The target is an ArsR-type helix-turn-helix domain protein from an unclassified Actinomycetota bacterium. Its binding site spans a helical surface and neighboring strands, where arginines stand among small nonpolar patches.

Target sequence: MKEDRQRYALHAAVFAALSNPTRHELMHLLCKGPRNPSELAEALEVSRPNVSQHLALLQREGLVKRSRQGGRVLWEVVDPRLSQACELIDEILTRQLAHKVEVLEK

The starting design is a 75-residue minibinder: MSVKEAIKEILEEMKGMSKNEIYDYIDYVIFYVEEAIEEAGEEDREELRRLLPILQALLQNHDGDFEGAANKALA

Co-folded model of the target and the binder:
Amino acid sequence: MKEDRQRYALHAAVFAALSNPTRHELMHLLCKGPRNPSELAEALEVSRPNVSQHLALLQREGLVKRSRQGGRVLWEVVDPRLSQACELIDEILTRQLAHKVEVLEK
Amino acid sequence: MSVKEAIKEILEEMKGMSKNEIYDYIDYVIFYVEEAIEEAGEEDREELRRLLPILQALLQNHDGDFEGAANKALA
């Protein structure tokens, strides 16, 4: 249906935002709980400005937001259901990798 | 207060901070600008929205020349 084309474009924008490996890992970290940008930069082994660039992109797509905790600014996912989506993707990939390992070991 | 005056004050506050302290400070300022945008009237909201891309450019600055980056973003 042609009315649904605009919705699929919005879905594609979200998936494009998550297609970068560093940005995907950043999203996965935030699914585990709020983090400050320095913690993210350390965990991802990238520069602080690089983390800020990725966070701004995720924020523009409505996936993450700033929050404040104890006088510090943290980043967190907008909707806790994003944690469930991350877990499902991990589960699917884990099953696929286990299958590939079994094939290669033969 | 104008966007230029706000940026000048922000640059003054950065003096004496380490690079990481500056990034944390800019994140803090952005948080409060975003909150202020939600409460502002139409005219003030537009001025506050002009601040955000400048502040984001400072966050993405790698070389530590925050004054230079601010001036470039204001141009």

The binder's second helix faces target Arg48, Arg66 and Arg68, while its third helix and the following loop meet target Pro49, Ser52 and Gln53. Each mutant is made from the incumbent, the best binder so far. All structures and outcomes here are computed predictions, with no experiment behind them.

What happens when Asn20Gln, Tyr23Arg and Phe31Met change the second helix together? Asn20 grazes target Arg48, Tyr23 rests on Arg48 and Pro49, and Phe31 lies across Arg66, Ser67 and Arg68. Predicted binding is far weaker, and no reliable pose emerges. Losing aromatic packing while adding positive charge near an arginine may explain it, though no single mutation can be blamed.

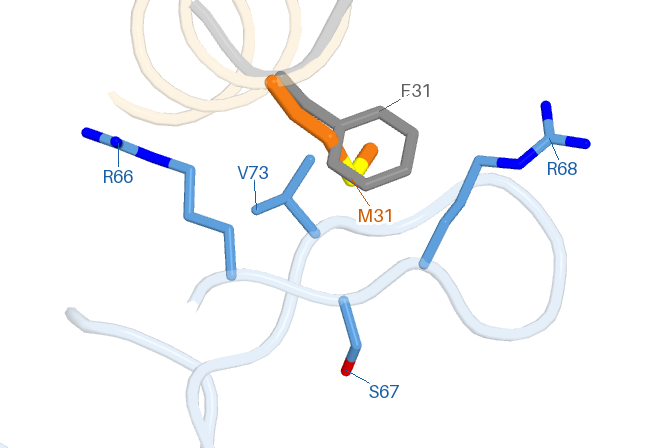
Phe31Met is overlaid on the incumbent's pose, with the old side chain gray, the new one orange, and target Arg66, Ser67, Arg68 and Val73 blue. Dashes in these pictures mark polar contacts in a single prediction; some don't hold up in repeat predictions, and the text doesn't count them.

How about Asp27Glu, Tyr32Asp and Gln60Thr? Asp27 forms salt bridges with target Arg48 and Arg66 and touches Val73. Tyr32 packs against and hydrogen-bonds to target Arg68, while third-helix Gln60 meets target Gln53.

This mutant is predicted to bind better and becomes the incumbent. Glu27 gives up target Arg48, keeps Arg66 and Val73, and adds Pro37 and a hydrogen bond to Trp75. Asp32 forms a salt bridge with target Arg68, Thr60 touches Ser52 and Gln53, and binder Tyr28 settles against Val73. Longer reach and better charge pairing may both contribute.

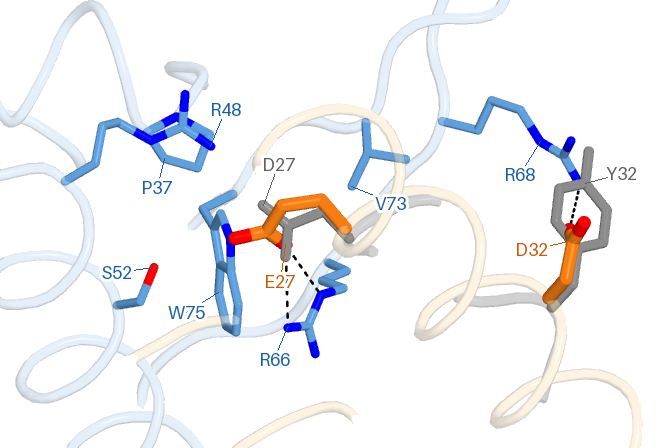
Asp27Glu and Tyr32Asp are shown with target Pro37, Arg48, Arg66, Arg68, Val73 and Trp75.

What does Phe31Gln do alone? The ring now covers target Arg66, Ser67, Arg68 and Val73. The mutant is predicted to bind worse. Glutamine keeps all these partners except Ser67, but a flexible polar side chain probably fits the valine and the arginine stems less well than a flat ring.

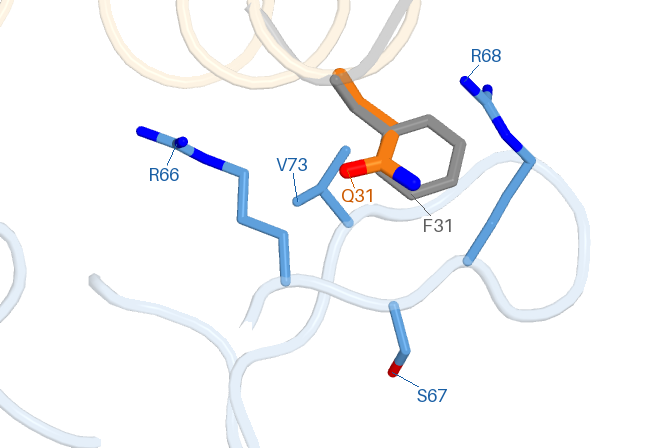
Phe31Gln appears beside target Arg66, Ser67, Arg68 and Val73.

What if Glu27Phe comes with Asn61Met and His62Ser in the loop? Glu27 engages target Pro37, Arg66, Val73 and Trp75; His62 leans on target Pro49, which Asn61 only brushes. Predicted binding is much weaker, with no dependable placement. Phenylalanine cannot replace the glutamate's salt bridge or hydrogen bond, a plausible cause, although the loop mutations may matter too.

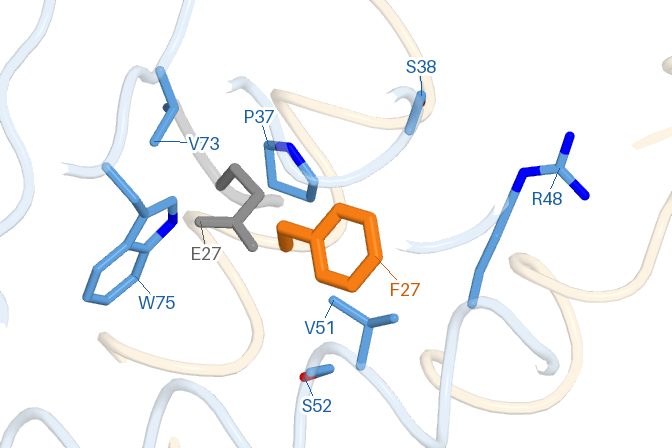
Glu27Phe is drawn among target Pro37, Arg48, Val73 and Trp75.

Where do Tyr28Asp, Ile30Lys, Phe31Leu and Ala75Gln lead? Tyr28 touches target Val73, Ile30 touches Arg66, and Phe31 covers the strand patch; the binder's terminal Ala75 has no steady partner. The combination is predicted to bind worse.

Asp28 gains a salt bridge and a backbone hydrogen bond with target Arg68, but Lys30 puts positive charge beside Arg66 and Leu31 misses Val73. Binder Glu27 also loses its bond to target Trp75, and binder Leu59 leaves Ser52. Repulsion and poorer packing may outweigh the new pairing.

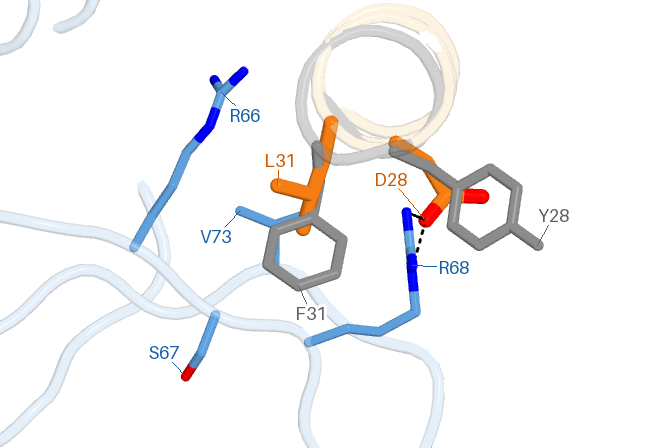
Phe31Leu and Tyr28Asp are shown with target Arg66, Ser67, Arg68 and Val73.

And Ile30Thr by itself? The isoleucine sits on the second helix against target Arg66. Predicted binding is stronger, so Thr30 is carried forward. It still touches Arg66, while at target Ser52 binder Gln56 gains a hydrogen bond to the backbone and binder Leu59 loses its packing. A smaller, uncharged polar residue may let the helices settle more favorably.

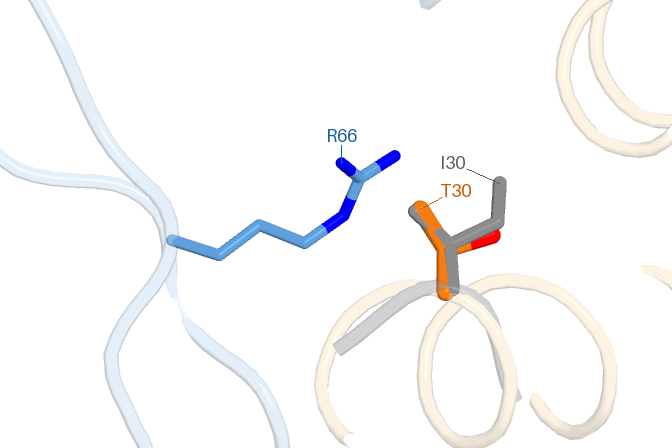
Ile30Thr is pictured next to target Arg66.

How does Glu27Asn fare? The glutamate pairs with target Arg66, hydrogen-bonds to Trp75, and touches Pro37 and Val73. This mutant is predicted to bind far worse and cannot be placed with confidence. Asparagine is both shorter and neutral, suggesting that reach, charge or both matter here.

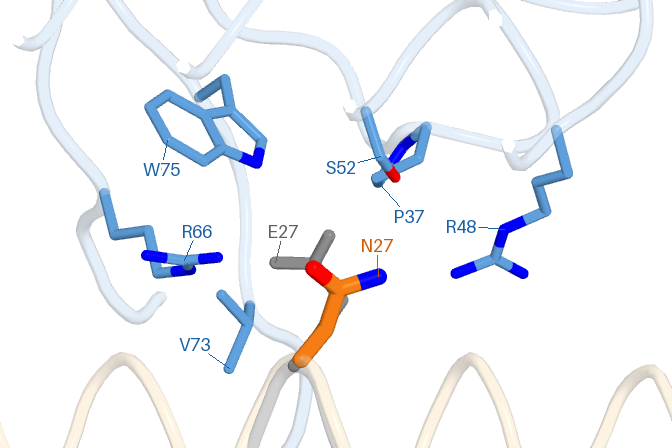
Glu27Asn is overlaid on the incumbent's pose near target Pro37, Arg66, Val73 and Trp75.

What follows from Tyr23His, Asp24Gln, Glu34Pro and Gln56Ser? Tyr23 lies on target Arg48 and Pro49, Asp24 pairs with Arg48, Glu34 bonds to Gln59 and Arg66, and Gln56 reaches the backbone of target Ser52. Predicted binding is far weaker, and the pose is uncertain. Removing acids that face arginines could be costly, as could a proline within the helix.

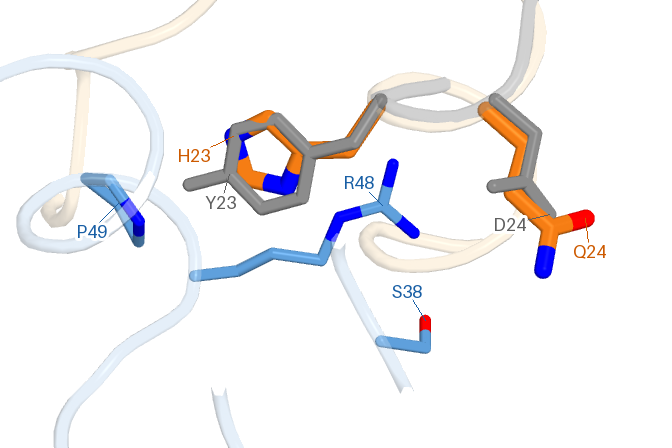
Asp24Gln and Tyr23His are overlaid on the incumbent's pose beside target Ser38, Arg48 and Pro49.

What of Asn20Glu, Asp24Tyr and Phe31Asp? Asn20 skims target Arg48, Asp24 forms a salt bridge with it, and Phe31 spans the strand patch. The mutant is predicted to bind much worse, with no trustworthy pose. It is more negative overall, so net charge apparently cannot substitute for a well-placed salt bridge and packing.

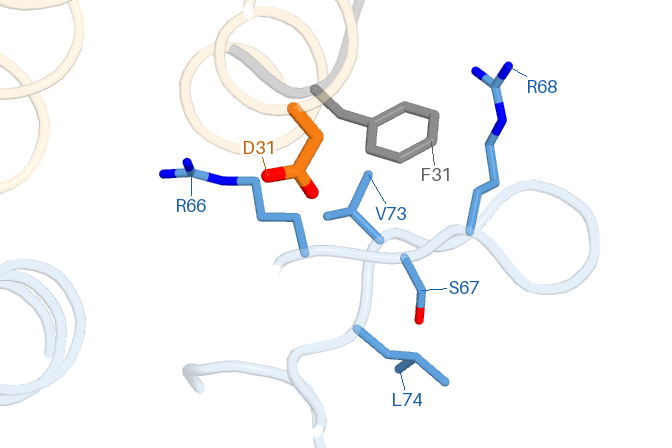
Phe31Asp is overlaid on the incumbent's pose with target Arg66, Ser67, Arg68 and Val73.

What does Glu27Asp, which keeps the charge on a shorter side chain, change? Glu27 reaches target Pro37, Arg66, Val73 and Trp75. Predicted binding is weaker. Asp27 pairs with target Arg48 and Arg66 but lacks the other contacts, and binder Phe31 slips off Val73. Length therefore seems useful, and the heavier loss with asparagine suggests that charge matters as well.

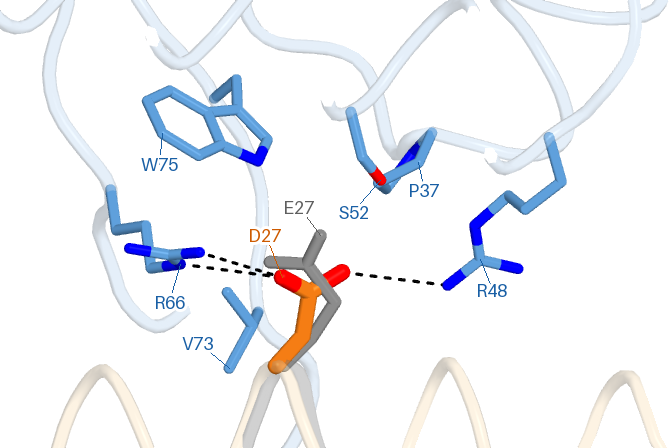
Glu27Asp appears with target Pro37, Arg48, Arg66, Val73 and Trp75.

How does the interface respond to Asp32Leu? The aspartate forms a salt bridge with target Arg68. Predicted binding is about the same, and the incumbent stays. Leu32 finds no steady partner, and binder Tyr28 loses a contact it has by now made with Arg68. These losses do not explain the tie; perhaps this salt bridge adds little.

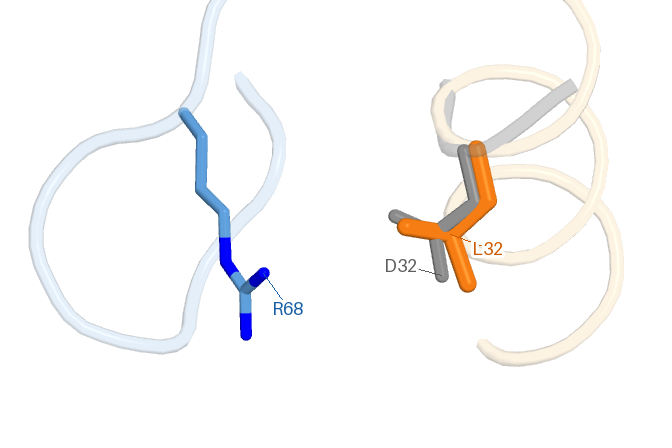
Asp32Leu is drawn beside target Arg68.

What comes of Asn20Pro, Tyr28Met, Phe31Leu and Asp44Glu? Asn20 is at the fringe of target Arg48, Tyr28 and Phe31 both lie on Arg68 and Val73, and third-helix Asp44 has no lasting target contact. This mutant is predicted to bind far worse, and its placement is unresolved. Removing both rings may strip packing from the strands, while proline may disturb the second helix.

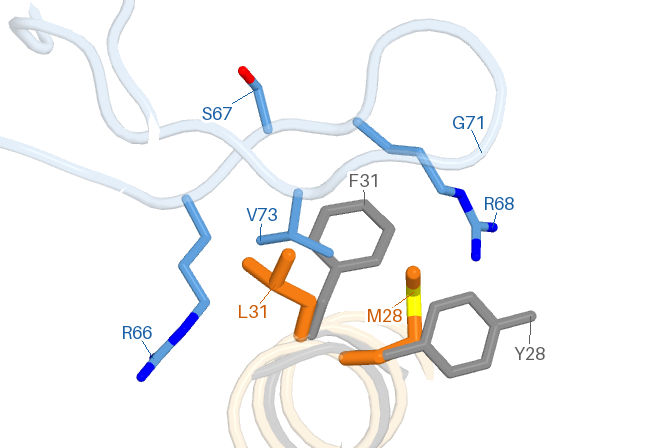
Tyr28Met and Phe31Leu are overlaid on the incumbent's pose near target Arg66, Arg68 and Val73.

Which way do Tyr28Glu, Phe31Gly, Arg49Glu and His62Glu move things? Tyr28 and Phe31 cover the strand patch, His62 rests on target Pro49, and the binder's third-helix Arg49 has no steady partner. Predicted binding is essentially unchanged, so the incumbent remains.

Gly31 hardly reaches the target. However, Glu28 makes a backbone hydrogen bond with target Arg68 and touches Val73, while Glu62 keeps Pro49 and hydrogen-bonds to Ser47. Binder Glu35 also pairs with target Arg68, and binder Glu34 and Gln56 pack against target Arg66 and Ala56, respectively. These gains may offset the missing ring.

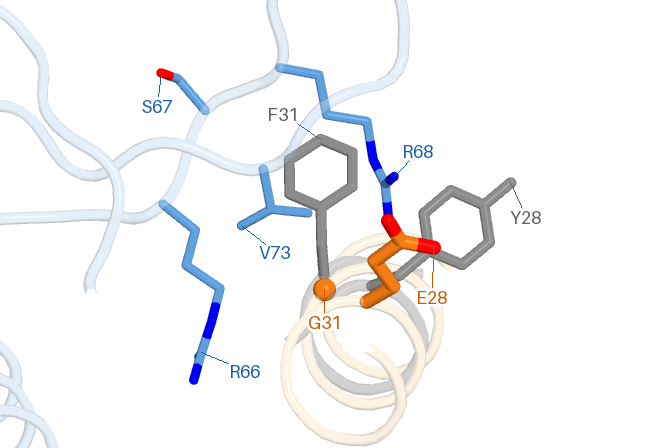
Phe31Gly and Tyr28Glu are shown with target Arg66, Ser67, Arg68 and Val73.

What about Lys19Leu, Tyr28Asp, Leu52Ser and His62Glu? Binder Lys19 and Leu52, in the second and third helices, make no steady target contact; Tyr28 lies on target Arg68 and Val73, and His62 on Pro49. The mutant is predicted to bind better, and all four mutations enter the incumbent.

Asp28 forms a salt bridge with target Arg68, and Glu62 bonds to Ser47 while keeping Pro49, although binder Gln56 loses its bond to target Ser52. Both acids have appeared in mutants lacking Phe31, so they may pay off best with the ring present, but neither is tested alone.

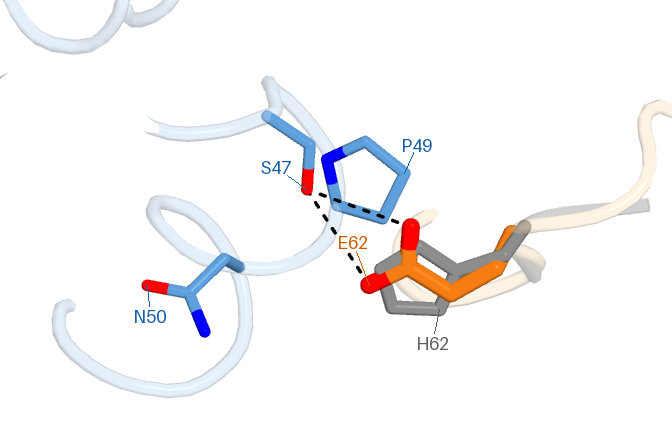
His62Glu is pictured with target Ser47, Pro49 and Asn50.

How do Glu27Asp, Phe31Val, Leu59Tyr and Glu62Arg compare? Glu27 holds target Pro37, Arg66 and Trp75, and Phe31 covers the strand patch. Leu59 brushes target Pro49, Ser52 and Arg66, while Glu62 engages Ser47 and Pro49. Predicted binding is weaker.

Asp27 pairs with target Arg48 and Arg66, Val31 misses Ser67, Tyr59 touches Ser52 and hydrogen-bonds to Trp75, and Arg62 trades Ser47 for Gln53. Binder Glu34 loses its bonds to target Gln59 and Arg66. The new contacts seemingly fail to repay those lost.

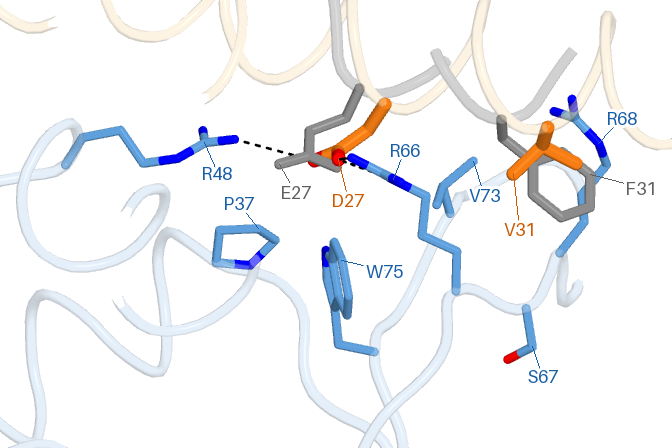
Glu27Asp and Phe31Val appear among target Arg48, Arg66, Arg68, Val73 and Trp75.

What results from Phe31Asp, Gln56Arg, Asn61Asp and Glu62Met? Phe31 spans the strand patch, Gln56 lightly touches target Ser52 and Ala56, Asn61 grazes Pro49, and Glu62 holds Ser47 and Pro49. This mutant is predicted to bind far worse.

Asp31 pairs with target Arg68, but binder Asp28 loses that pairing. Arg56 bonds to target Gln59 in place of binder Glu34 and sits near the like charge of Arg66. Asp61 stays marginal, and Met62 packs against target Pro49 and Asn50 without the Ser47 bond. The new polar contacts seem merely to replace old ones, at the price of repulsion and a lost ring.

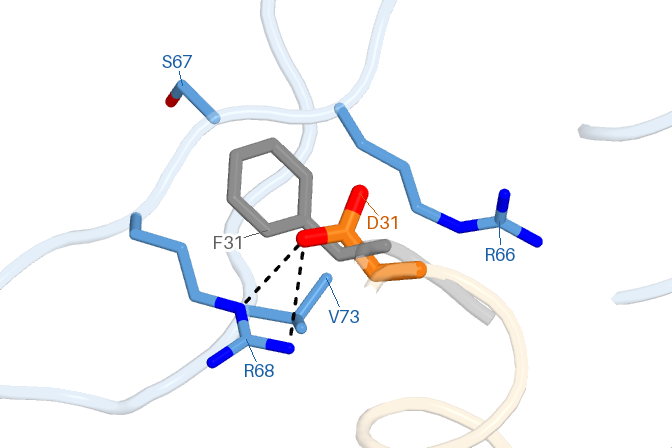
Phe31Asp is drawn with target Arg66, Ser67, Arg68 and Val73.

The best design carries Lys19Leu, Asp27Glu, Tyr28Asp, Ile30Thr, Tyr32Asp, Leu52Ser, Gln60Thr and His62Glu. It is predicted to bind far better than the start, with a confidently modelled interface.

Its sequence is: MSVKEAIKEILEEMKGMSLNEIYDYIEDVTFDVEEAIEEAGEEDREELRRLSPILQALLTNEDGDFEGAANKALA

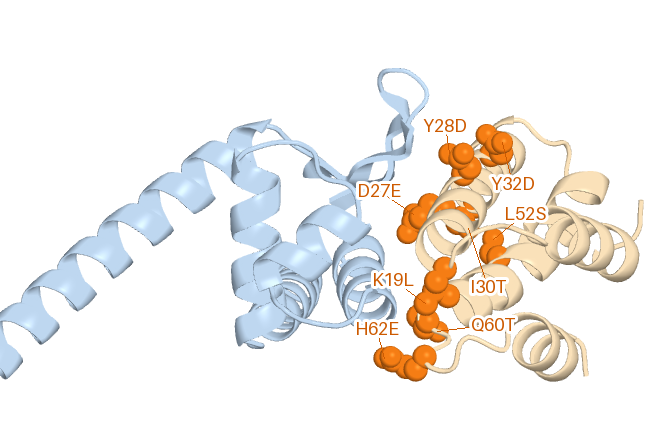
The whole final complex shows the target in pale blue, the binder in pale orange, and side chains that differ from the start as orange spheres.

What, then, does this target want? The predictions favor a helix with acids placed to meet its arginines: binder Asp24 at target Arg48, Glu27 and Glu34 at Arg66, and Asp28 at Arg68, where Asp32 appears dispensable. The clearest preference is for glutamate at position 27, long enough to reach target Trp75. Between the acids, they favor a small threonine at 30 and phenylalanine at 31, whose loss is tolerated only alongside several new contacts. On the target's helical side, binder Tyr23 and Thr60 supply packing, and Glu62 adds a hydrogen bond to target Ser47.

The predictions disfavor a shorter or neutral residue at 27 and glutamine at 31. With less certainty, because those mutations come in groups, they also argue against positive charges beside the target's arginines, prolines in the contact helix, and trading the ring at 31 for an acid.